Student: The target is centromere protein X from Ursus: MEETGGGFRKDLVSKLLQLHFTDGKTKVSGDALWLMAELLTIFVVETAVRSIRQAQAEDLALVDVDQLEKVLPQLLLDF

The starting antibody Fv, numbered sequentially along each chain, is: VH: QVQLVQSGPEVKKPGTSMKISCKASGFNIALLQIQWVRQARGQRLEWIGWIKVLLNETNYAQKFQERVTITRDMSTSTAYMELSSLRSEDTAVYYCAARLAFTISDQYWGQGTLVTVSS VL: DIQMTQSPSSLSASVGDRVTITCRASQSVGTNLNWYQQKPGRAPKLLIYAATRLQSGVPSRFSGSGSGTDFTLTISSLQPEDFATYYCQQTYSVPYTFGQGTKLEIK

The predicted pose of the binder on its target:
Amino acid sequence: MEETGGGFRKDLVSKLLQLHFTDGKTKVSGDALWLMAELLTIFVVETAVRSIRQAQAEDLALVDVDQLEKVLPQLLLDF
Amino acid sequence: QVQLVQSGPEVKKPGTSMKISCKASGFNIALLQIQWVRQARGQRLEWIGWIKVLLNETNYAQKFQERVTITRDMSTSTAYMELSSLRSEDTAVYYCAARLAFTISDQYWGQGTLVTVSS
Amino acid sequence: DIQMTQSPSSLSASVGDRVTITCRASQSVGTNLNWYQQKPGRAPKLLIYAATRLQSGVPSRFSGSGSGTDFTLTISSLQPEDFATYYCQQTYSVPYTFGQGTKLEIK
């Protein structure tokens, strides 16, 4: 019935997309919502893992924008 | 967790084509990059190409460019690799291997498919 | 294509030995380097990714080092299950080429 966990909920993704559907006719299938939610979850988790490792390599306790800037270029290539 | 199951062994004559399937379960195949690698008996692993399933984007090693086609069917959760104009030196075990998009750890390998090319 | 050369092609060692296998790339691959273990009749198993990072579930006696063109896989204390063939693979640019392998045999 209900989904729980650390991922993106499909109802959240659906609401975000609906804010941008201005023509009244465009819809997103349940399968497409599932795929988008899973893809976002993988992206966020992998960004976090690499950013934490980057901060540790710099002997820092904080993941800041600098750490994201260092990891995101390669992350996007690893699609 | 992702599991990859490949089609069974094949015996082929030179000059024909072969097509191996690689069925993914445990994840939506669209979330995967699937690569193909082969290994002749006693030889090193040889990279053939990959497909980024969501994008339907492929990349092939130049050696195979004119003979290989990698495709996928998202409705059956299956990737395929077809190699044409087979020669005896194409005799090898062929593997599919997957990773999730954005990741470089955690690889999932199929069990391998022996293709024998003999006259 | 980036050529990967492993050394040695084979070696014999005893349980408990420290073993070092090297891999050299024909041009820099940064840290884009994987190490695999393969036993006969089996698919390769990822040991090390990004040159130095231990794959989940792989024993800590395995370690990787290096960047650029020169890379090393080290097994600090050989176990009976470690007798296998080891491959490096560069993941910097297609085609993602493998080394010729290093066969590790029991002495």

Tutor: All structures and binding effects discussed here are predictions; none are measured.

Student: With H: and L: marking the binder's heavy and light chains, what does H:L31R/H:K52E/H:L100I do?

Tutor: It is predicted to diminish binding greatly against the starting design, our reference. There, H:L31 lies against target L35, E38, L39 and I42, H:K52 against F79, and H:L100 against I42. The mutant cannot be placed reliably. Arginine may suit that largely nonpolar patch poorly, but no substitution is isolated.

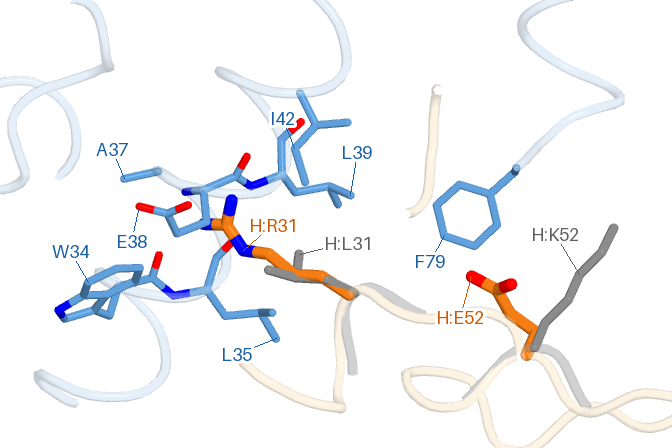
H:L31R/H:K52E overlaid on the reference pose near target L35, L39, I42 and F79, with old side chains gray, new ones orange and target residues blue. Each close-up shows one of several predicted models, with close polar atoms joined by dashes; some don't hold up in repeat predictions, and the text doesn't count them.

Student: What about H:A101F?

Tutor: Predicted binding is sharply reduced. The small alanine sits against target F79, and with phenylalanine no dependable complex emerges. The likely reading is that a large ring does not fit here.

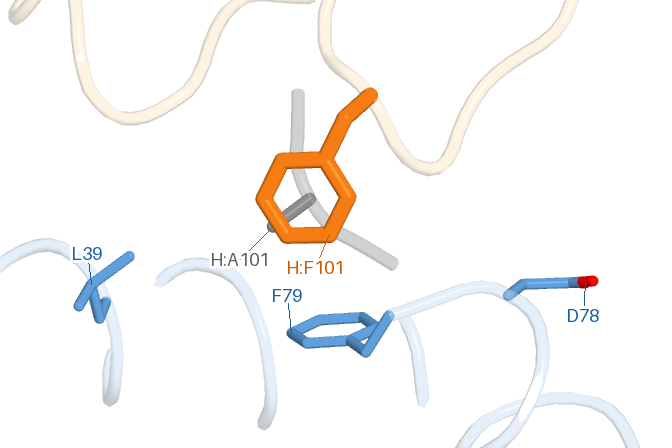
H:A101F beside target L39, D78 and F79.

Student: And H:L31I/H:F102L/L:R53L?

Tutor: That mutant is far inferior by the score. In the reference, H:F102 nestles among target L39, I42, F43, E46, L75 and F79, while its backbone hydrogen-bonds to R50 and D78. Leucine may fill this pocket less well, but the mutant's placement is uncertain and the other substitutions could contribute.

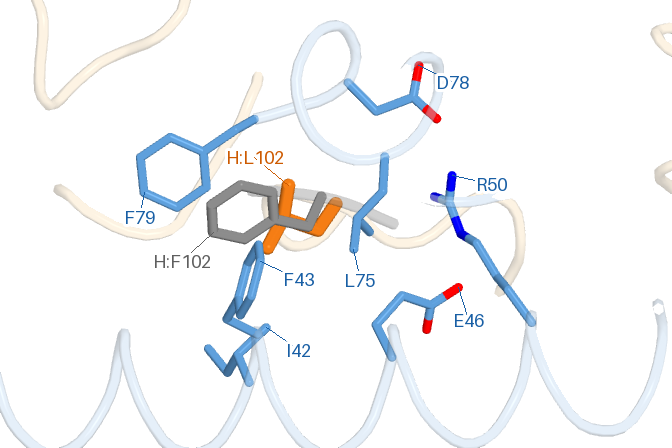
H:F102L among target I42, F43, L75 and F79.

Student: How does H:L54F/H:L55E/H:F102Y fare?

Tutor: It is predicted to bind much worse. Both leucines originally rest on target F79, and the new contacts are unresolved. A charge beside that ring, or a hydroxyl in the mostly hydrophobic pocket around H:F102, could be costly.

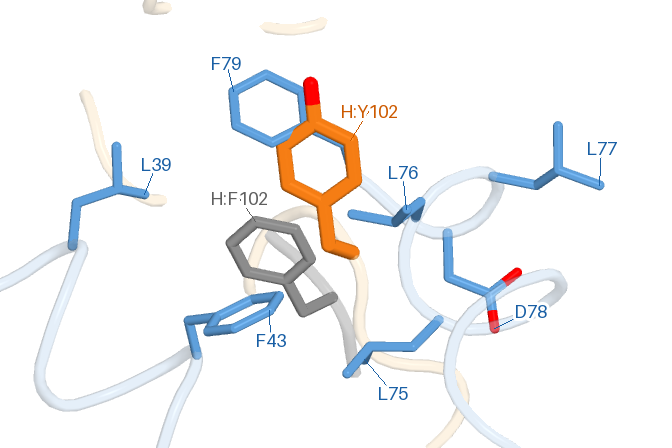
H:F102Y overlaid on the reference pose near target L39, F43 and L75.

Student: What happens with H:L55F/L:Y49L?

Tutor: Predicted binding is greatly reduced. H:L55 normally meets target F79, while the framework residue L:Y49 grazes target R53. Both replacements are hydrophobic, so shape may matter, but there is no trustworthy mutant complex to show how.

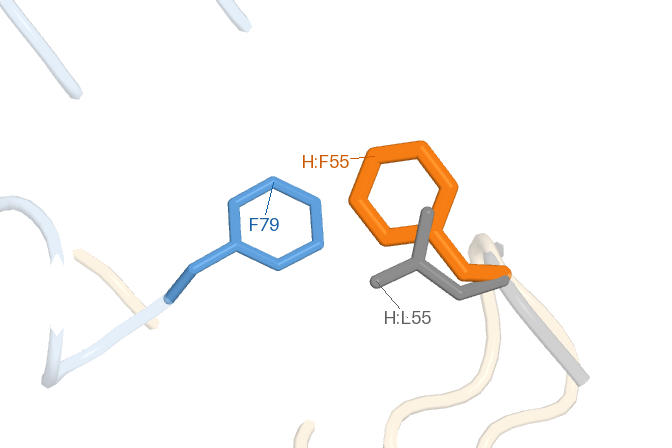
H:L55F overlaid on the reference pose beside target F79.

Student: And L:R53L alone?

Tutor: This is predicted to boost binding, and it becomes the reference. The binder's arginine lies against target R53, bringing positive charges together. Leucine keeps the packing and presumably relieves the repulsion, although H:F102 loses its packing with target E46. The earlier loss with H:L31I/H:F102L/L:R53L therefore probably comes from the heavy chain.

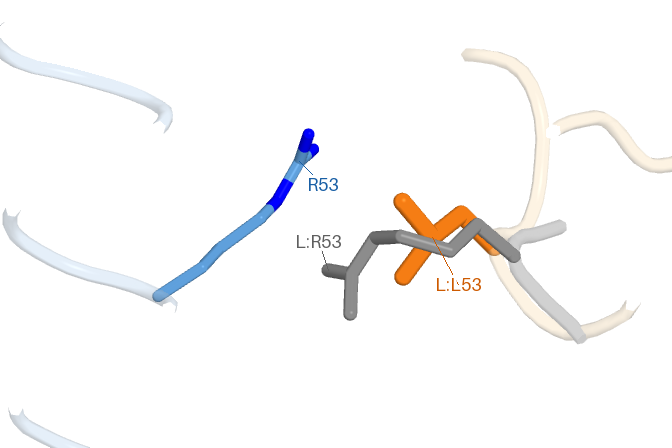
L:R53L beside target R53.

Student: What does H:K52T/H:L100F/L:L53P do?

Tutor: It is predicted to bind far worse than the new reference. There, H:K52 lies against target F79 and hydrogen-bonds to its backbone, H:L100 brushes I42, and L:L53 meets target R53. The mutant has no reliable arrangement. Threonine may be too short for that hydrogen bond, and proline may distort its loop.

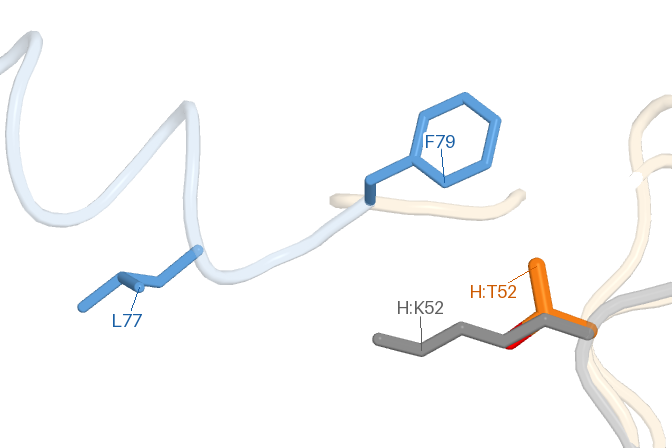
H:K52T overlaid on the reference pose near target L77 and F79.

Student: How about H:F27Q/H:K52V/H:T103E?

Tutor: By the score it is far inferior, and its placement is unclear. H:F27 has no stable target contact to lose, but valine cannot make the side-chain hydrogen bonds available to H:K52. H:T103 skims target I42, E46, R50 and D78, so glutamate there might be repelled by the acidic residues.

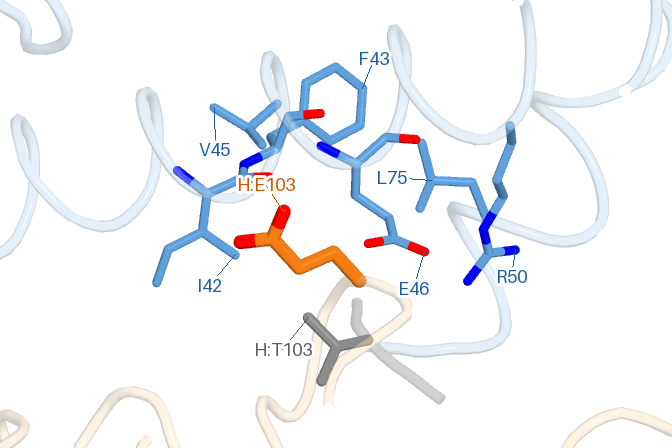
H:T103E overlaid on the reference pose near target I42, E46 and R50.

Student: And H:V53P/H:A101V/H:T103V?

Tutor: Predicted binding is improved, and all three substitutions enter the reference. H:V101 keeps alanine's contact with target F79, perhaps filling the space more snugly without phenylalanine's bulk. H:V103 lightly touches only I42 and E46, and heavy position 53 has no persistent contact before or after. L:Y49 loses a hydrogen bond to target R53. No single substitution can take the credit.

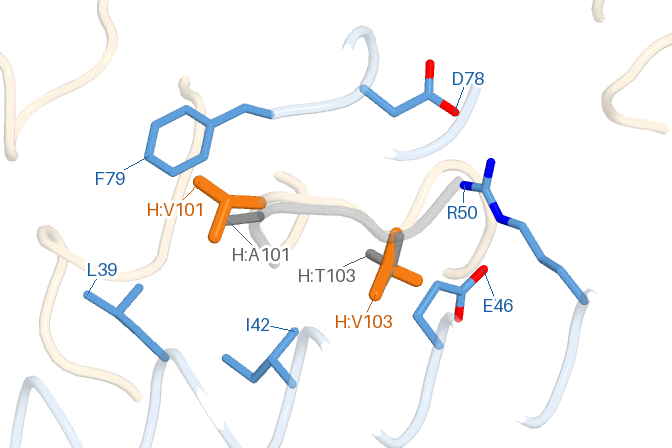
H:A101V/H:T103V near target I42, E46 and F79.

Student: What comes of H:L55I/H:R99F/L:Y49L?

Tutor: It is predicted to diminish binding severely. H:R99 hydrogen-bonds to the backbone of target D78 and F79, which a phenylalanine side chain cannot do. That is a plausible cause, though the residues beside target F79 and R53 change too, and the new contacts cannot be established.

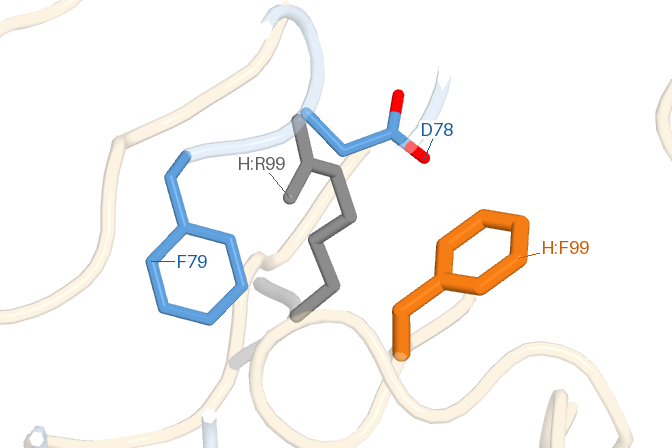
H:R99F beside target D78 and F79.

Student: What about H:L100K/H:D106K?

Tutor: This mutant is superior by the score and becomes the reference. H:L100 only brushes target I42, while H:D106 and both new lysines make no consistent contact. Elsewhere, H:F27 gains packing against target E38. Added positive charge might complement the target's E38, E46 and D78, but direct contacts at the substituted positions do not explain the gain.

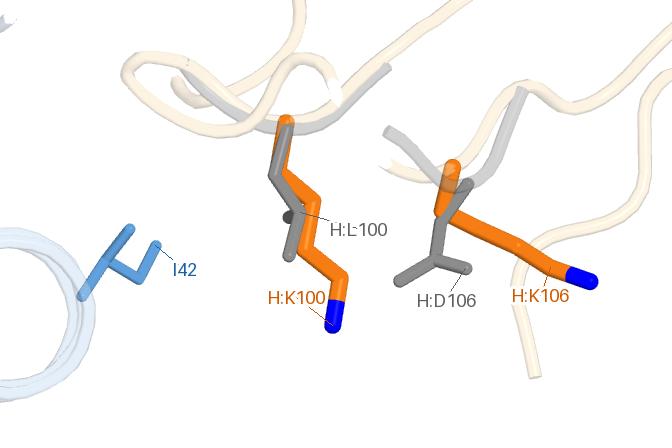
H:L100K/H:D106K shown with target I42.

Student: How does H:K52Y/H:L55Q/L:N32Q compare?

Tutor: It is predicted to bind much worse. H:Y52 preserves both the packing and the backbone hydrogen bond with target F79, L:Q32 grazes Q74 as asparagine does, and H:F102 even gains packing with L39. However, H:Q55 only skims F79, where leucine sits firmly. Losing nonpolar cover on that ring may matter, though this substitution is not isolated.

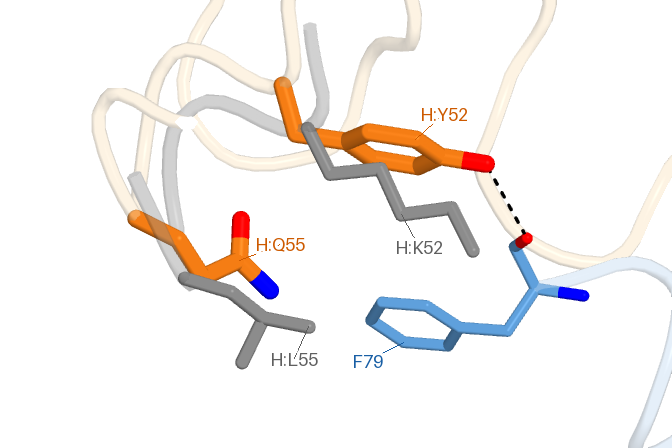
H:K52Y/H:L55Q beside target F79.

Student: And L:G30S/L:Y49F?

Tutor: Predicted binding is essentially unchanged, so the reference stays. Light position 30 has no lasting target contact either way, and L:F49 brushes target R53 just as tyrosine does. The hydroxyl seems dispensable in this background.

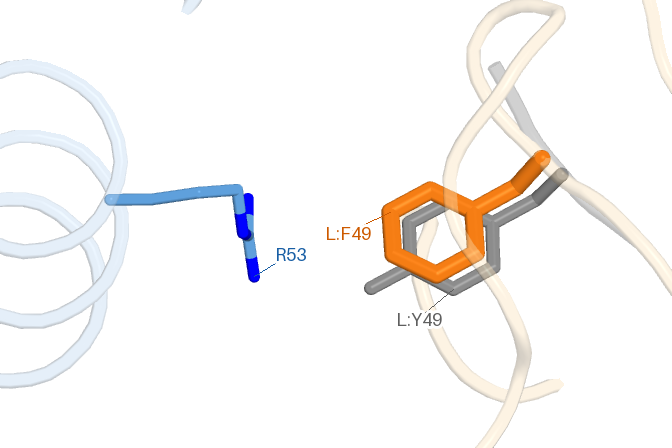
L:Y49F beside target R53.

Student: What does H:N28S/H:R99P/H:V101I give?

Tutor: A mutant far inferior by the score, with no dependable placement. In the reference, H:N28 grazes target L35, H:R99 bonds to the backbone of D78 and F79, and H:V101 rests on F79. Proline cannot donate those hydrogen bonds, and isoleucine may crowd F79, but their effects cannot be separated.

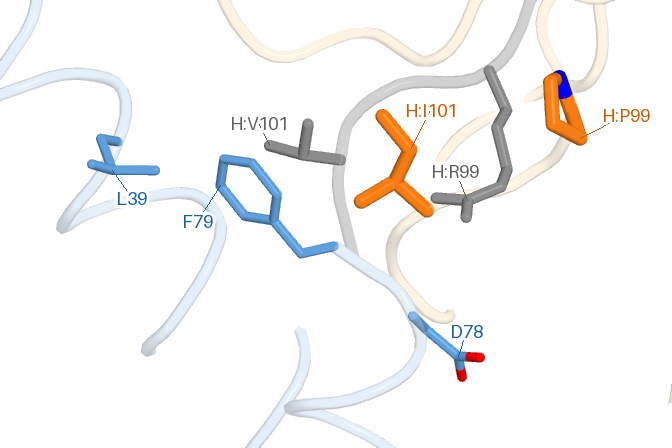
H:R99P/H:V101I overlaid on the reference pose near target L39, D78 and F79.

Student: How about L:N32T/L:Y49A?

Tutor: Predicted binding is reduced. L:N32 lightly touches target Q74 and L:Y49 target R53, and neither smaller replacement maintains its contact. Even glancing contacts at the rim may therefore contribute.

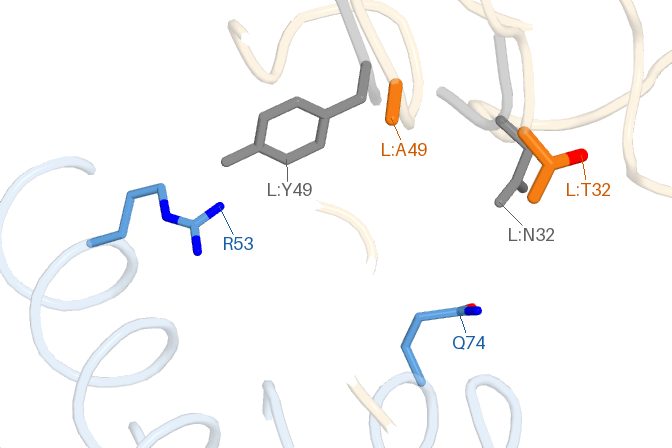
L:N32T/L:Y49A shown with target R53 and Q74.

Student: Which design comes out best overall?

Tutor: The one carrying L:R53L, H:V53P/H:A101V/H:T103V and H:L100K/H:D106K. It is predicted to bind far better than the start, with moderate confidence in its modelled interface. Its sequence is: VH: QVQLVQSGPEVKKPGTSMKISCKASGFNIALLQIQWVRQARGQRLEWIGWIKPLLNETNYAQKFQERVTITRDMSTSTAYMELSSLRSEDTAVYYCAARKVFVISKQYWGQGTLVTVSS VL: DIQMTQSPSSLSASVGDRVTITCRASQSVGTNLNWYQQKPGRAPKLLIYAATLLQSGVPSRFSGSGSGTDFTLTISSLQPEDFATYYCQQTYSVPYTFGQGTKLEIK

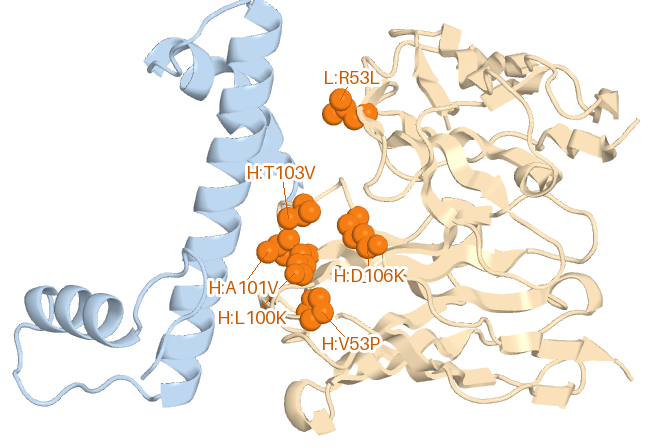
The whole final complex, with the target pale blue, the binder pale orange and side chains that differ from the start as orange spheres.

Student: So what does this target want from a binder?

Tutor: The predictions favor hydrophobic packing on its helices and a grip on its terminal D78 and F79. H:F102 supplies a ring among target I42, F43, E46, L75 and F79, with backbone hydrogen bonds to R50 and D78. H:L31 covers L35, E38, L39 and I42, while H:F27 meets E38 and H:I104 meets D78. Around target F79, they favor modest aliphatic side chains, H:L55 and H:V101, alongside long hydrogen-bond donors, H:K52 and H:R99. Opposite target R53, they favor neutral L:L53 and apparently an aromatic residue at light position 49. H:K100 and H:K106 are favored as a pair, without direct contacts.

The clearest things to avoid, each shown by a single substitution, are a bulky ring at heavy position 101 and arginine at light position 53. The predictions also disfavor replacing H:L31, H:K52, H:L55, H:R99 or H:F102, although that evidence comes entirely from combined substitutions.